Researcher: The target is acyl carrier protein from Trypanosomatidae: GSHMNDVLTRVLEVVKNFEKVDASKVTPESHFVKDLGLNALDVVEVVFAIEQEFILDIPDHDAEKIQSIPDAVEYIAQNPMAK

The starting minibinder is: SEEEDAAREAELEALIEELTPDEFPQLLATVMPALKEIMRNAPGESKRARRRTLAIIGIEKAKKLIAQR

Modelled complex:
């Protein structure tokens, strides 16, 4: 698969495995709050889990903008430090 | 207690519903660094204790955002 496909797959798995998330509702387009019903604390913890998956330290200014699967995928795919 | 922690998160959710789309990222910008600080300084802390601390911080920030209007 492509680099983008690899990033998408890994982001999807992190989000599907998050305790409060109904994995069956997760799509590549899911918004964390609007589509998955997560509250603000859940969003913060999900973004942190994504950081751990890719071994990243996302600056807070960038992290606050990650509110959906596409946001996360775009950020990670463009980041040369992402593992 | 679990009941107090649940009530606190419910209060936060109610406050968040009053925030504008511009205010929600500002809440996250406060809570995100707080999580990172907790993980750095107290990595062995329980998830429940961490969520309680974050909820307190989030409620305070949400109230400030609403009050600043």
């Amino acid at each position: 698969g492509s680099h983008m496909n690899d990033v998408l797959t890994r982001v999807l798995e992190v989000v599907k495995n998050f305790e409060k998330v109904d994995a069956s509702k997760v799509t590549p387009e899911s918004h964390f709050v609007k589509d998955l019903g997560l509250n603000a604390l859940d969003v913060v913890e999900v973004v942190f889990a994504i950081e751990q998956e890719f071994i990243l330290d996302i600056p807070d200014h960038d992290a606050e903008k990650i509110q959906s699967i596409p946001d996360a995928v775009e950020y990670i795919a463009q980041n040369p430090m992402a593992k | 207690s679990e009941e107090e922690d649940a009530a606190r998160e419910a209060e936060l959710e109610a406050l968040i519903e009053e925030l504008t789309p511009d205010e929600f990222p500002q809440l996250l910008a406060t809570v995100m660094p707080a999580l990172k600080e907790i993980m750095r300084n107290a990595p062995g802390e329980s998830k429940r204790a961490r969520r309680r601390t974050l909820a307190i911080i989030g409620i305070e920030k949400a109230k400030k955002l609403i009050a600043q209007r």

Modeller: Every structure and outcome here comes from computational prediction, with no laboratory measurement.

Researcher: Is the binder worse after E13Y/L28Y?

Modeller: Yes, it is predicted to bind far worse, so the start remains our reference, the best design so far. Binder Tyr13 still touches target Asn39 but loses glutamate's hydrogen bond to it. Binder Tyr28 trades target Ala40 for Val44 and Ala63. Either change could be responsible.

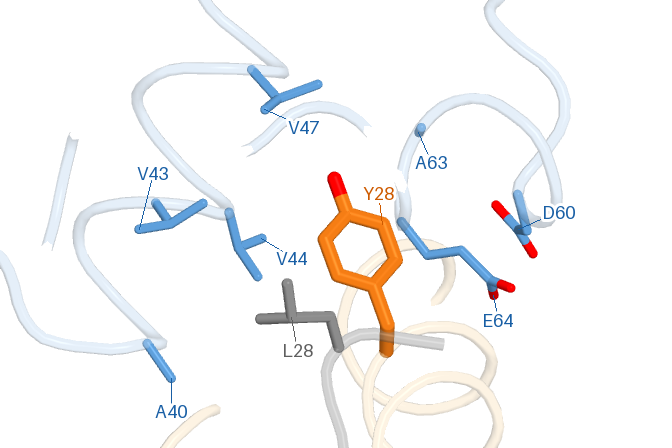
L28Y near target Ala40, Val44, Ala63 and Glu64, with the old side chain gray, the new orange and target residues blue. Only one of the repeated predictions is pictured each time, with dashes for its possible hydrogen bonds; the text counts only contacts that most of the models share.

Researcher: Is L28Y/R50Y an improvement or a regression?

Modeller: Neither; predicted binding is on par, and the reference stays. Binder Tyr28 hydrogen-bonds to target Ala63's backbone, while binder Tyr50 replaces a salt bridge to target Glu45 with a hydrogen bond. This hints that E13Y is the costly change in the previous trial.

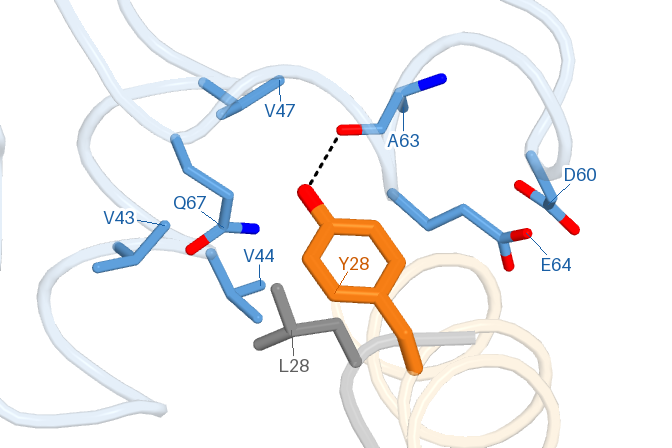
L28Y near target Val44, Ala63 and Glu64.

Researcher: Might E18R/P25A weaken binding?

Modeller: It is predicted to strengthen it, in fact, and both changes enter the reference. Binder position 18 has no lasting target contact either way, while Ala25 rests against target Glu64, which proline only grazes. Binder Leu28 also gains target Gln67. Neither change can be credited alone.

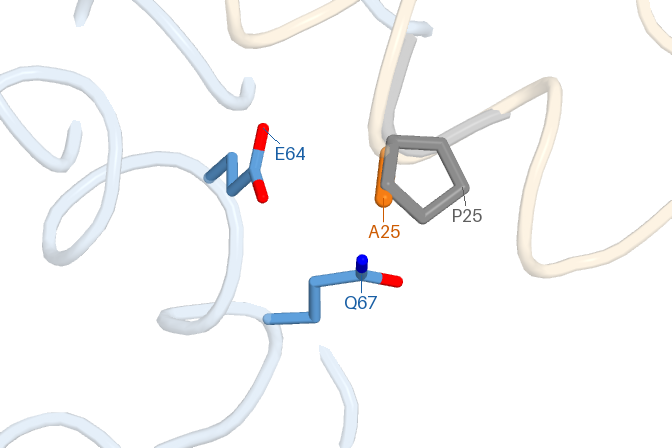
P25A beside target Glu64 and Gln67.

Researcher: Does E13R/K36Q bind worse than this reference?

Modeller: Yes, far worse in the prediction. Binder Arg13 leaves target Asn39 for the backbone of Gly37. Binder Gln36 loses lysine's salt bridges to target Glu51 and Asp57 and its hydrogen bond to Ile58's backbone. That acidic patch plausibly prefers a positive charge, though both changes may matter.

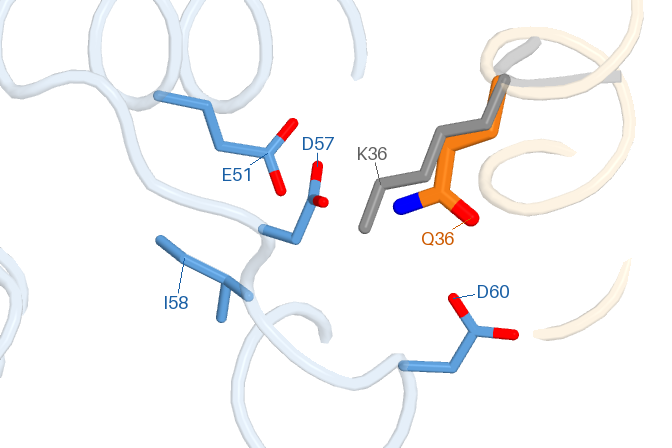
K36Q near target Glu51, Asp57 and Ile58.

Researcher: Is M32L/K36N a gain or a loss?

Modeller: A predicted loss. Binder Leu32 keeps methionine's contacts with target Val44 and Val47, but binder Asn36 lies against target Phe48 without lysine's salt bridges. The missing charge is again a suspect.

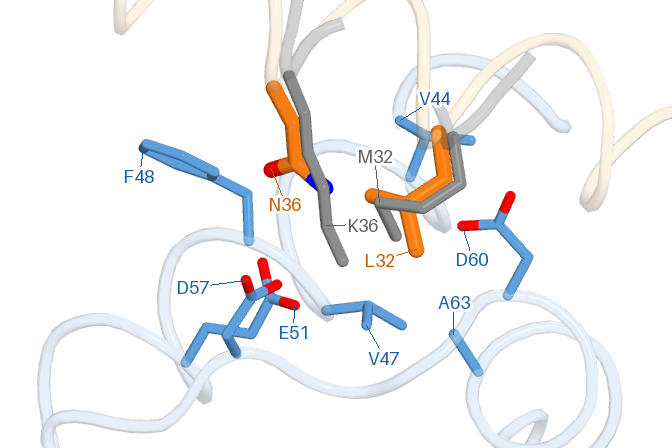
M32L/K36N near target Val44, Val47, Phe48, Glu51 and Asp57.

Researcher: Could you tell me whether R51N makes a weaker binder?

Modeller: Yes, a much weaker one is predicted. Arg51, on the binder's third helix, lies against target Leu41 and forms salt bridges with Asp42 and Glu45. Short, neutral asparagine only brushes Leu41, and binder Glu9 loses that contact too. Arginine's interactions apparently outweigh its closeness to the target's positive Lys20.

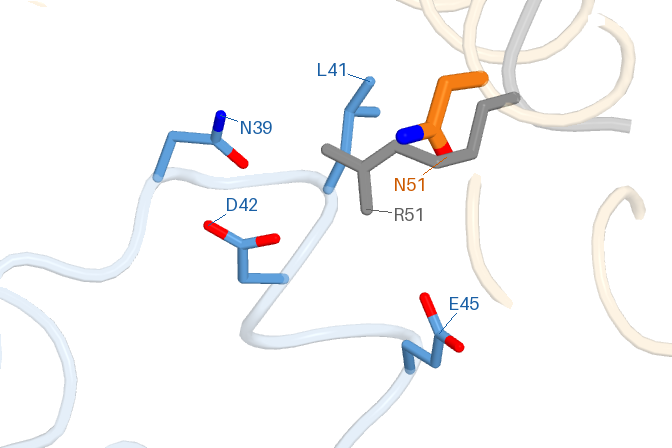
R51N near target Leu41, Asp42 and Glu45.

Researcher: Does E9L/A29I leave the binder worse off?

Modeller: Yes, modelled binding is worse. Binder Leu9 loses glutamate's hydrogen bond to target Asn39 and most of its contact with Leu41. Binder Ile29 reaches target Asp60 as well as Glu64, though a hydrophobic group offers those acids little. Either could contribute.

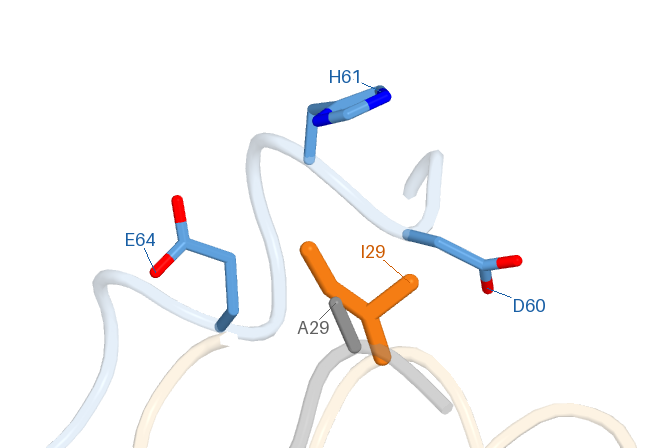
A29I near target Asp60, His61 and Glu64.

Researcher: Is M39V/R51N an improvement or a regression?

Modeller: A large predicted regression. Binder Val39 keeps methionine's contact with target Phe48, but binder Arg51's salt bridges are gone. R51N alone is already very costly, so valine's effect is unclear.

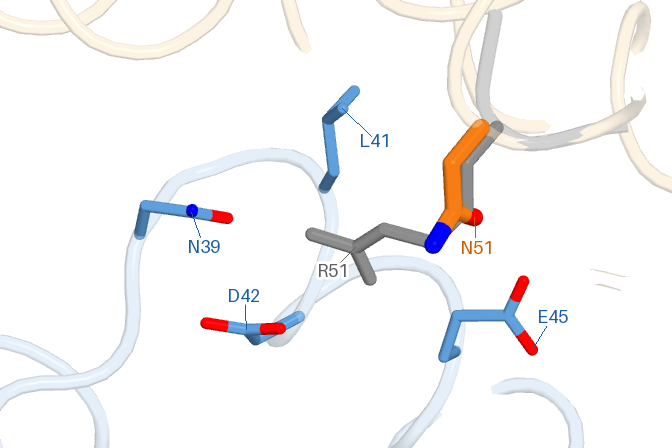
R51N beside target Asn39, Leu41, Asp42 and Glu45.

Researcher: I wonder whether K47R weakens binding.

Modeller: Not weaker, just equivalent in the prediction, so the reference keeps lysine. Binder Arg47 retains the salt bridge to target Glu19 and adds one to Glu45. Binder Arg50 and Arg51 already pair with that glutamate, perhaps making another partner redundant.

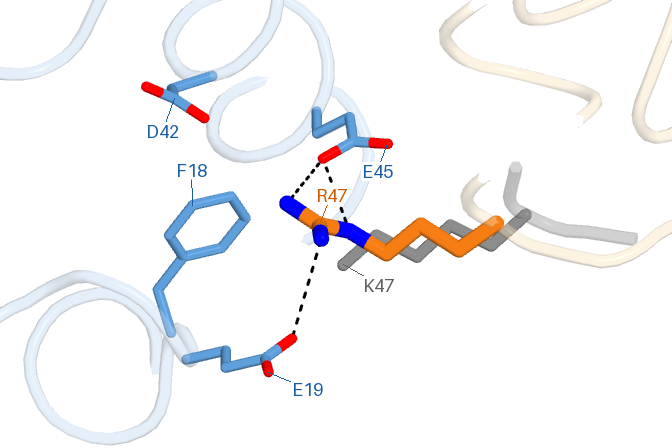
K47R near target Glu19 and Glu45.

Researcher: Is the binder worse after M39F/A55W?

Modeller: Yes, it is predicted to be far worse. In the reference, binder Met39 meets target Phe48 and binder Ala55 grazes target Leu41. Two aromatics might crowd the interface, but the variant cannot be placed reliably, so contacts cannot explain the result.

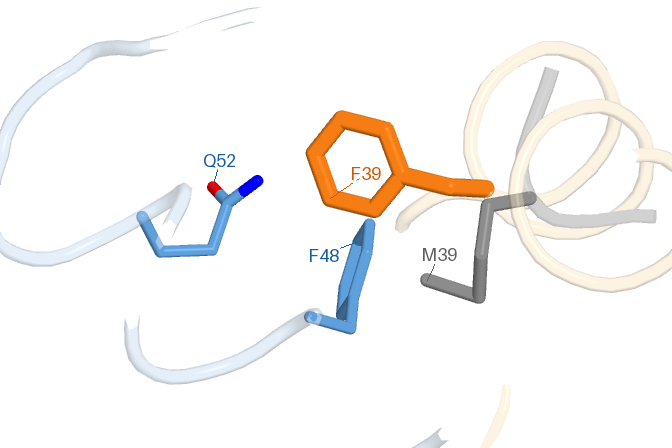
M39F near target Phe48 and Gln52.

Researcher: Is L12Y a step forward or back?

Modeller: A long step back in predicted binding. Tyr12, on the binder's first helix, keeps leucine's contact with target Leu41 and adds Ala40. The contacts do not explain the drop; perhaps a larger, more polar ring fits this hydrophobic spot poorly.

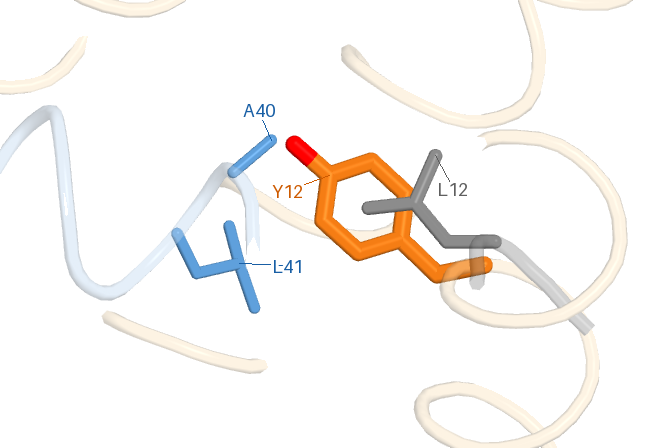
L12Y beside target Ala40 and Leu41.

Researcher: Might R51K make a weaker binder?

Modeller: Yes, far weaker as modelled. Binder Lys51 keeps the salt bridge to target Asp42 and stays near Lys20, but loses Glu45 and Leu41. Charge alone seems insufficient: arginine's longer reach and broad tip can engage both acids, which neither lysine nor asparagine manages here.

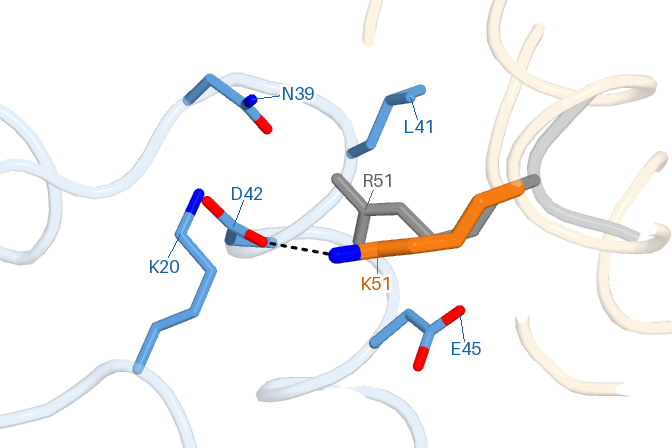
R51K near target Lys20, Leu41, Asp42 and Glu45.

Researcher: Does L27G bind worse than the reference?

Modeller: Yes, predicted binding is far worse. Binder Leu27 only skims target Ala40, so losing that contact explains little. Glycine may destabilize the binder's second helix or its internal packing.

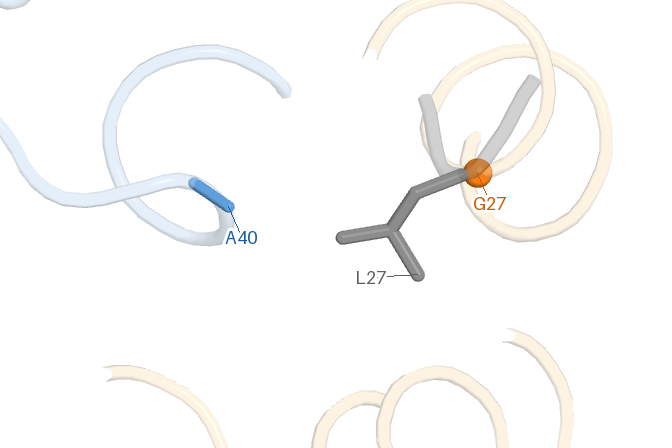
L27G beside target Ala40.

Researcher: Is L35K/L54Y an improvement or a regression?

Modeller: A large computed regression. Binder Lys35 keeps leucine's contacts with target Val44, Glu45 and Phe48, adding a salt bridge to Glu45. Binder Tyr54 still meets target Leu41. Burying a charge or fitting a bulkier ring could be costly, but this trial cannot separate them.

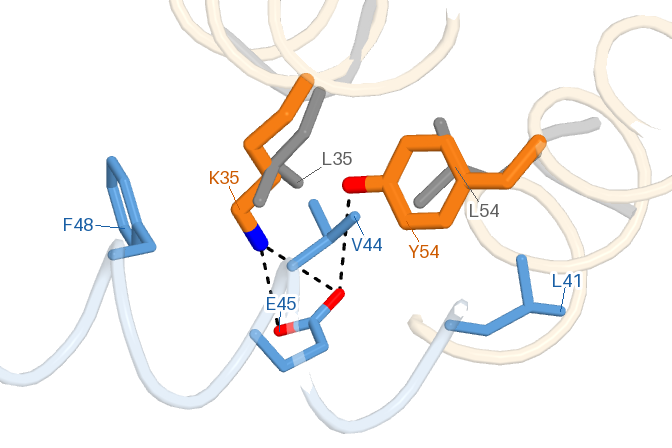
L35K/L54Y near target Leu41, Val44, Glu45 and Phe48.

Researcher: Could you tell me whether M39Q weakens binding?

Modeller: Yes, it is predicted to. Binder Gln39 still touches target Phe48, but its polar amide probably suits the aromatic ring less well than methionine's hydrophobic chain.

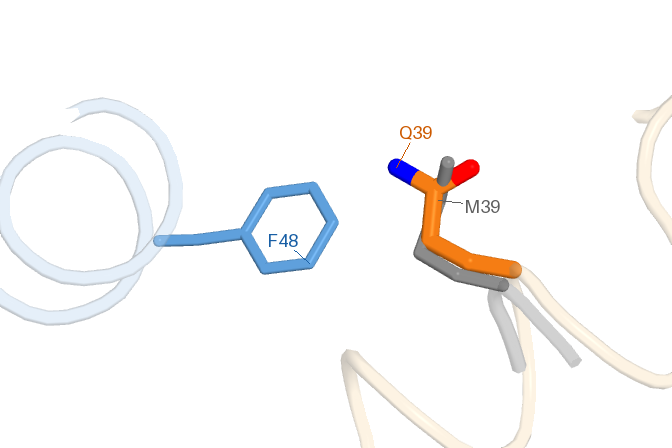
M39Q beside target Phe48.

Researcher: Is the binder worse after R50Q?

Modeller: Yes, modelled binding is worse. Binder Gln50 loses arginine's salt bridge to target Glu45, and binder Lys47 loses its bridge to target Glu19. The earlier Tyr50 keeps contact with Glu45, which may be why that pair of changes is tolerated.

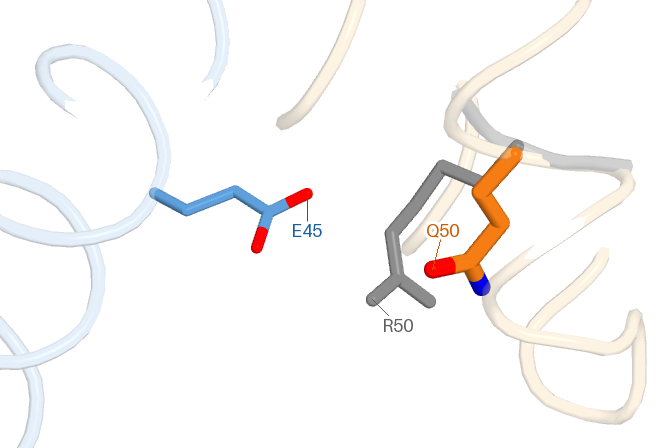
R50Q near target Glu45.

Researcher: Is F24Y a gain or a loss?

Modeller: A predicted gain, and it joins the reference. Binder Phe24 sits against target Val33, Ala40 and Gln67, whereas tyrosine only brushes the latter two. Binder Glu13 gains a hydrogen bond to target Ala40's backbone and binder Met32 reaches target Glu64, but binder Leu28 loses contacts. These mixed shifts give no clear explanation.

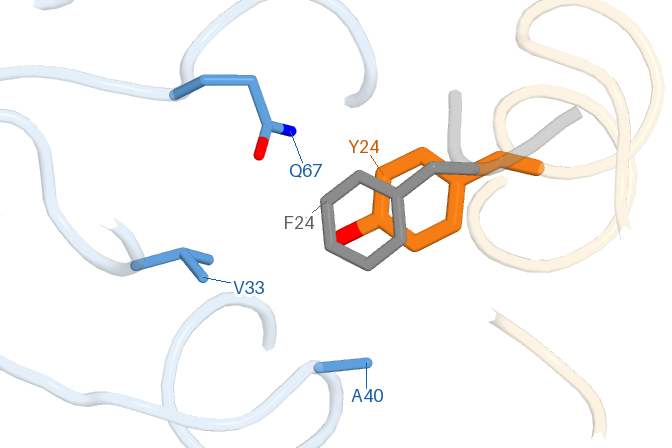
F24Y near target Val33, Ala40 and Gln67.

Researcher: I wonder whether M32H/P33K makes a weaker binder.

Modeller: Far stronger, in fact, by prediction, and both changes enter the reference. Binder His32 gives up methionine's contacts with target Val44, Val47 and Glu64, and hydrogen-bonds to Glu51 and Asp60. Binder Lys33 touches target Asp60, as proline does. Hydrogen-bond donors and positive charge plausibly suit this acidic patch, though neither change is isolated. The gain comes despite binder Arg50 losing its salt bridge.

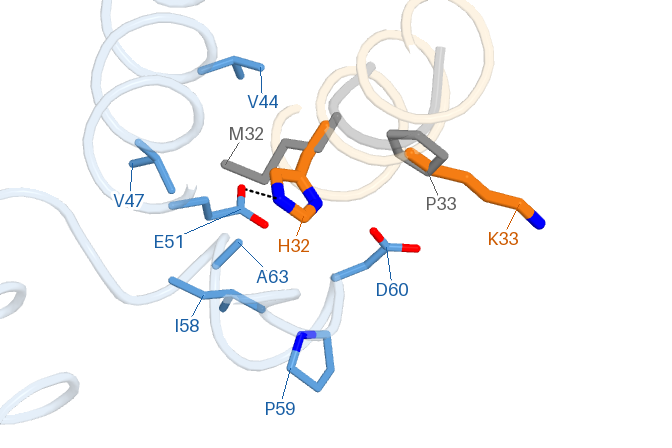
M32H/P33K near target Val44, Val47, Glu51 and Asp60.

Researcher: Does H32W/K61E bind worse than that reference?

Modeller: No, predicted binding is about the same, and the reference stays. Binder Trp32 trades histidine's hydrogen bonds for one to target Ile58's backbone and broader contact, including Val47 and Phe48, which may compensate. Binder position 61 has no stable target contact either way.

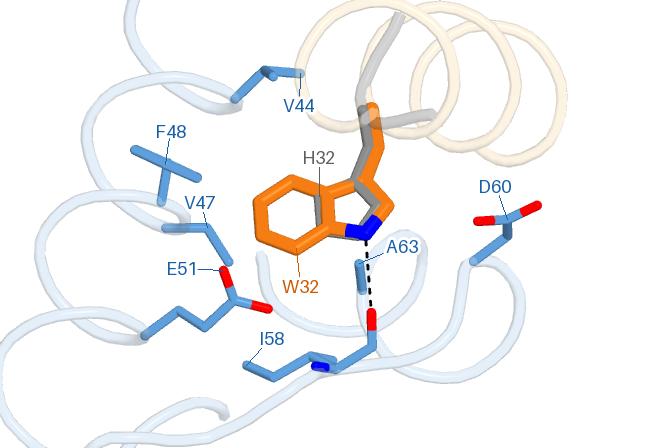
H32W near target Val47, Phe48, Glu51, Ile58 and Asp60.

Researcher: Which design is best overall?

Modeller: The one carrying E18R/F24Y/P25A/M32H/P33K, predicted to bind far better than the start, with a confidently modelled interface: SEEEDAAREAELEALIERLTPDEYAQLLATVHKALKEIMRNAPGESKRARRRTLAIIGIEKAKKLIAQR

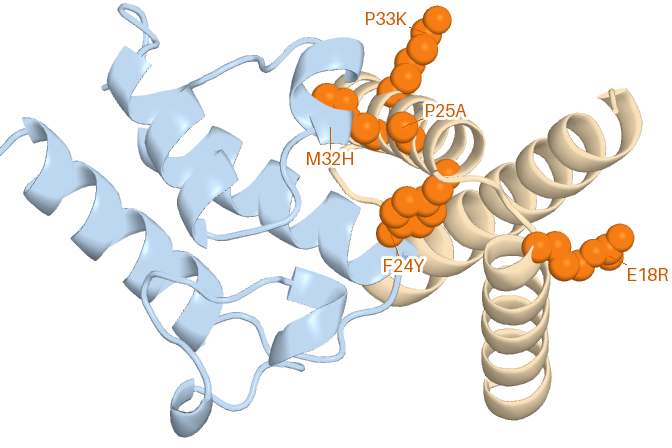
The final complex, with the target pale blue, the binder pale orange and side chains that differ from the start as orange spheres.

Researcher: What does this target want from a binder?

Modeller: The predictions favor hydrophobic contacts flanked by partners for the target's acids. Binder Leu12, Leu35 and Met39 cover target Leu41, Val44 and Phe48. On one side, binder position 51 favors arginine, which spans target Asp42 and Glu45, with binder Glu9 and Glu13 nearby at target Asn39. On the other, binder Lys36 pairs with target Glu51 and Asp57, while binder His32 and Lys33 meet target Asp60; tryptophan also seems acceptable at 32. Tyrosine is favored over phenylalanine at binder position 24.

Within the binder, the predictions argue against shortening Arg51, or placing tyrosine at 12, glycine at 27, or glutamine at 39 or 50. Paired changes also caution against removing Lys36's charge or replacing Glu9 or Glu13. An extra contact or salt bridge does not by itself mean better predicted binding.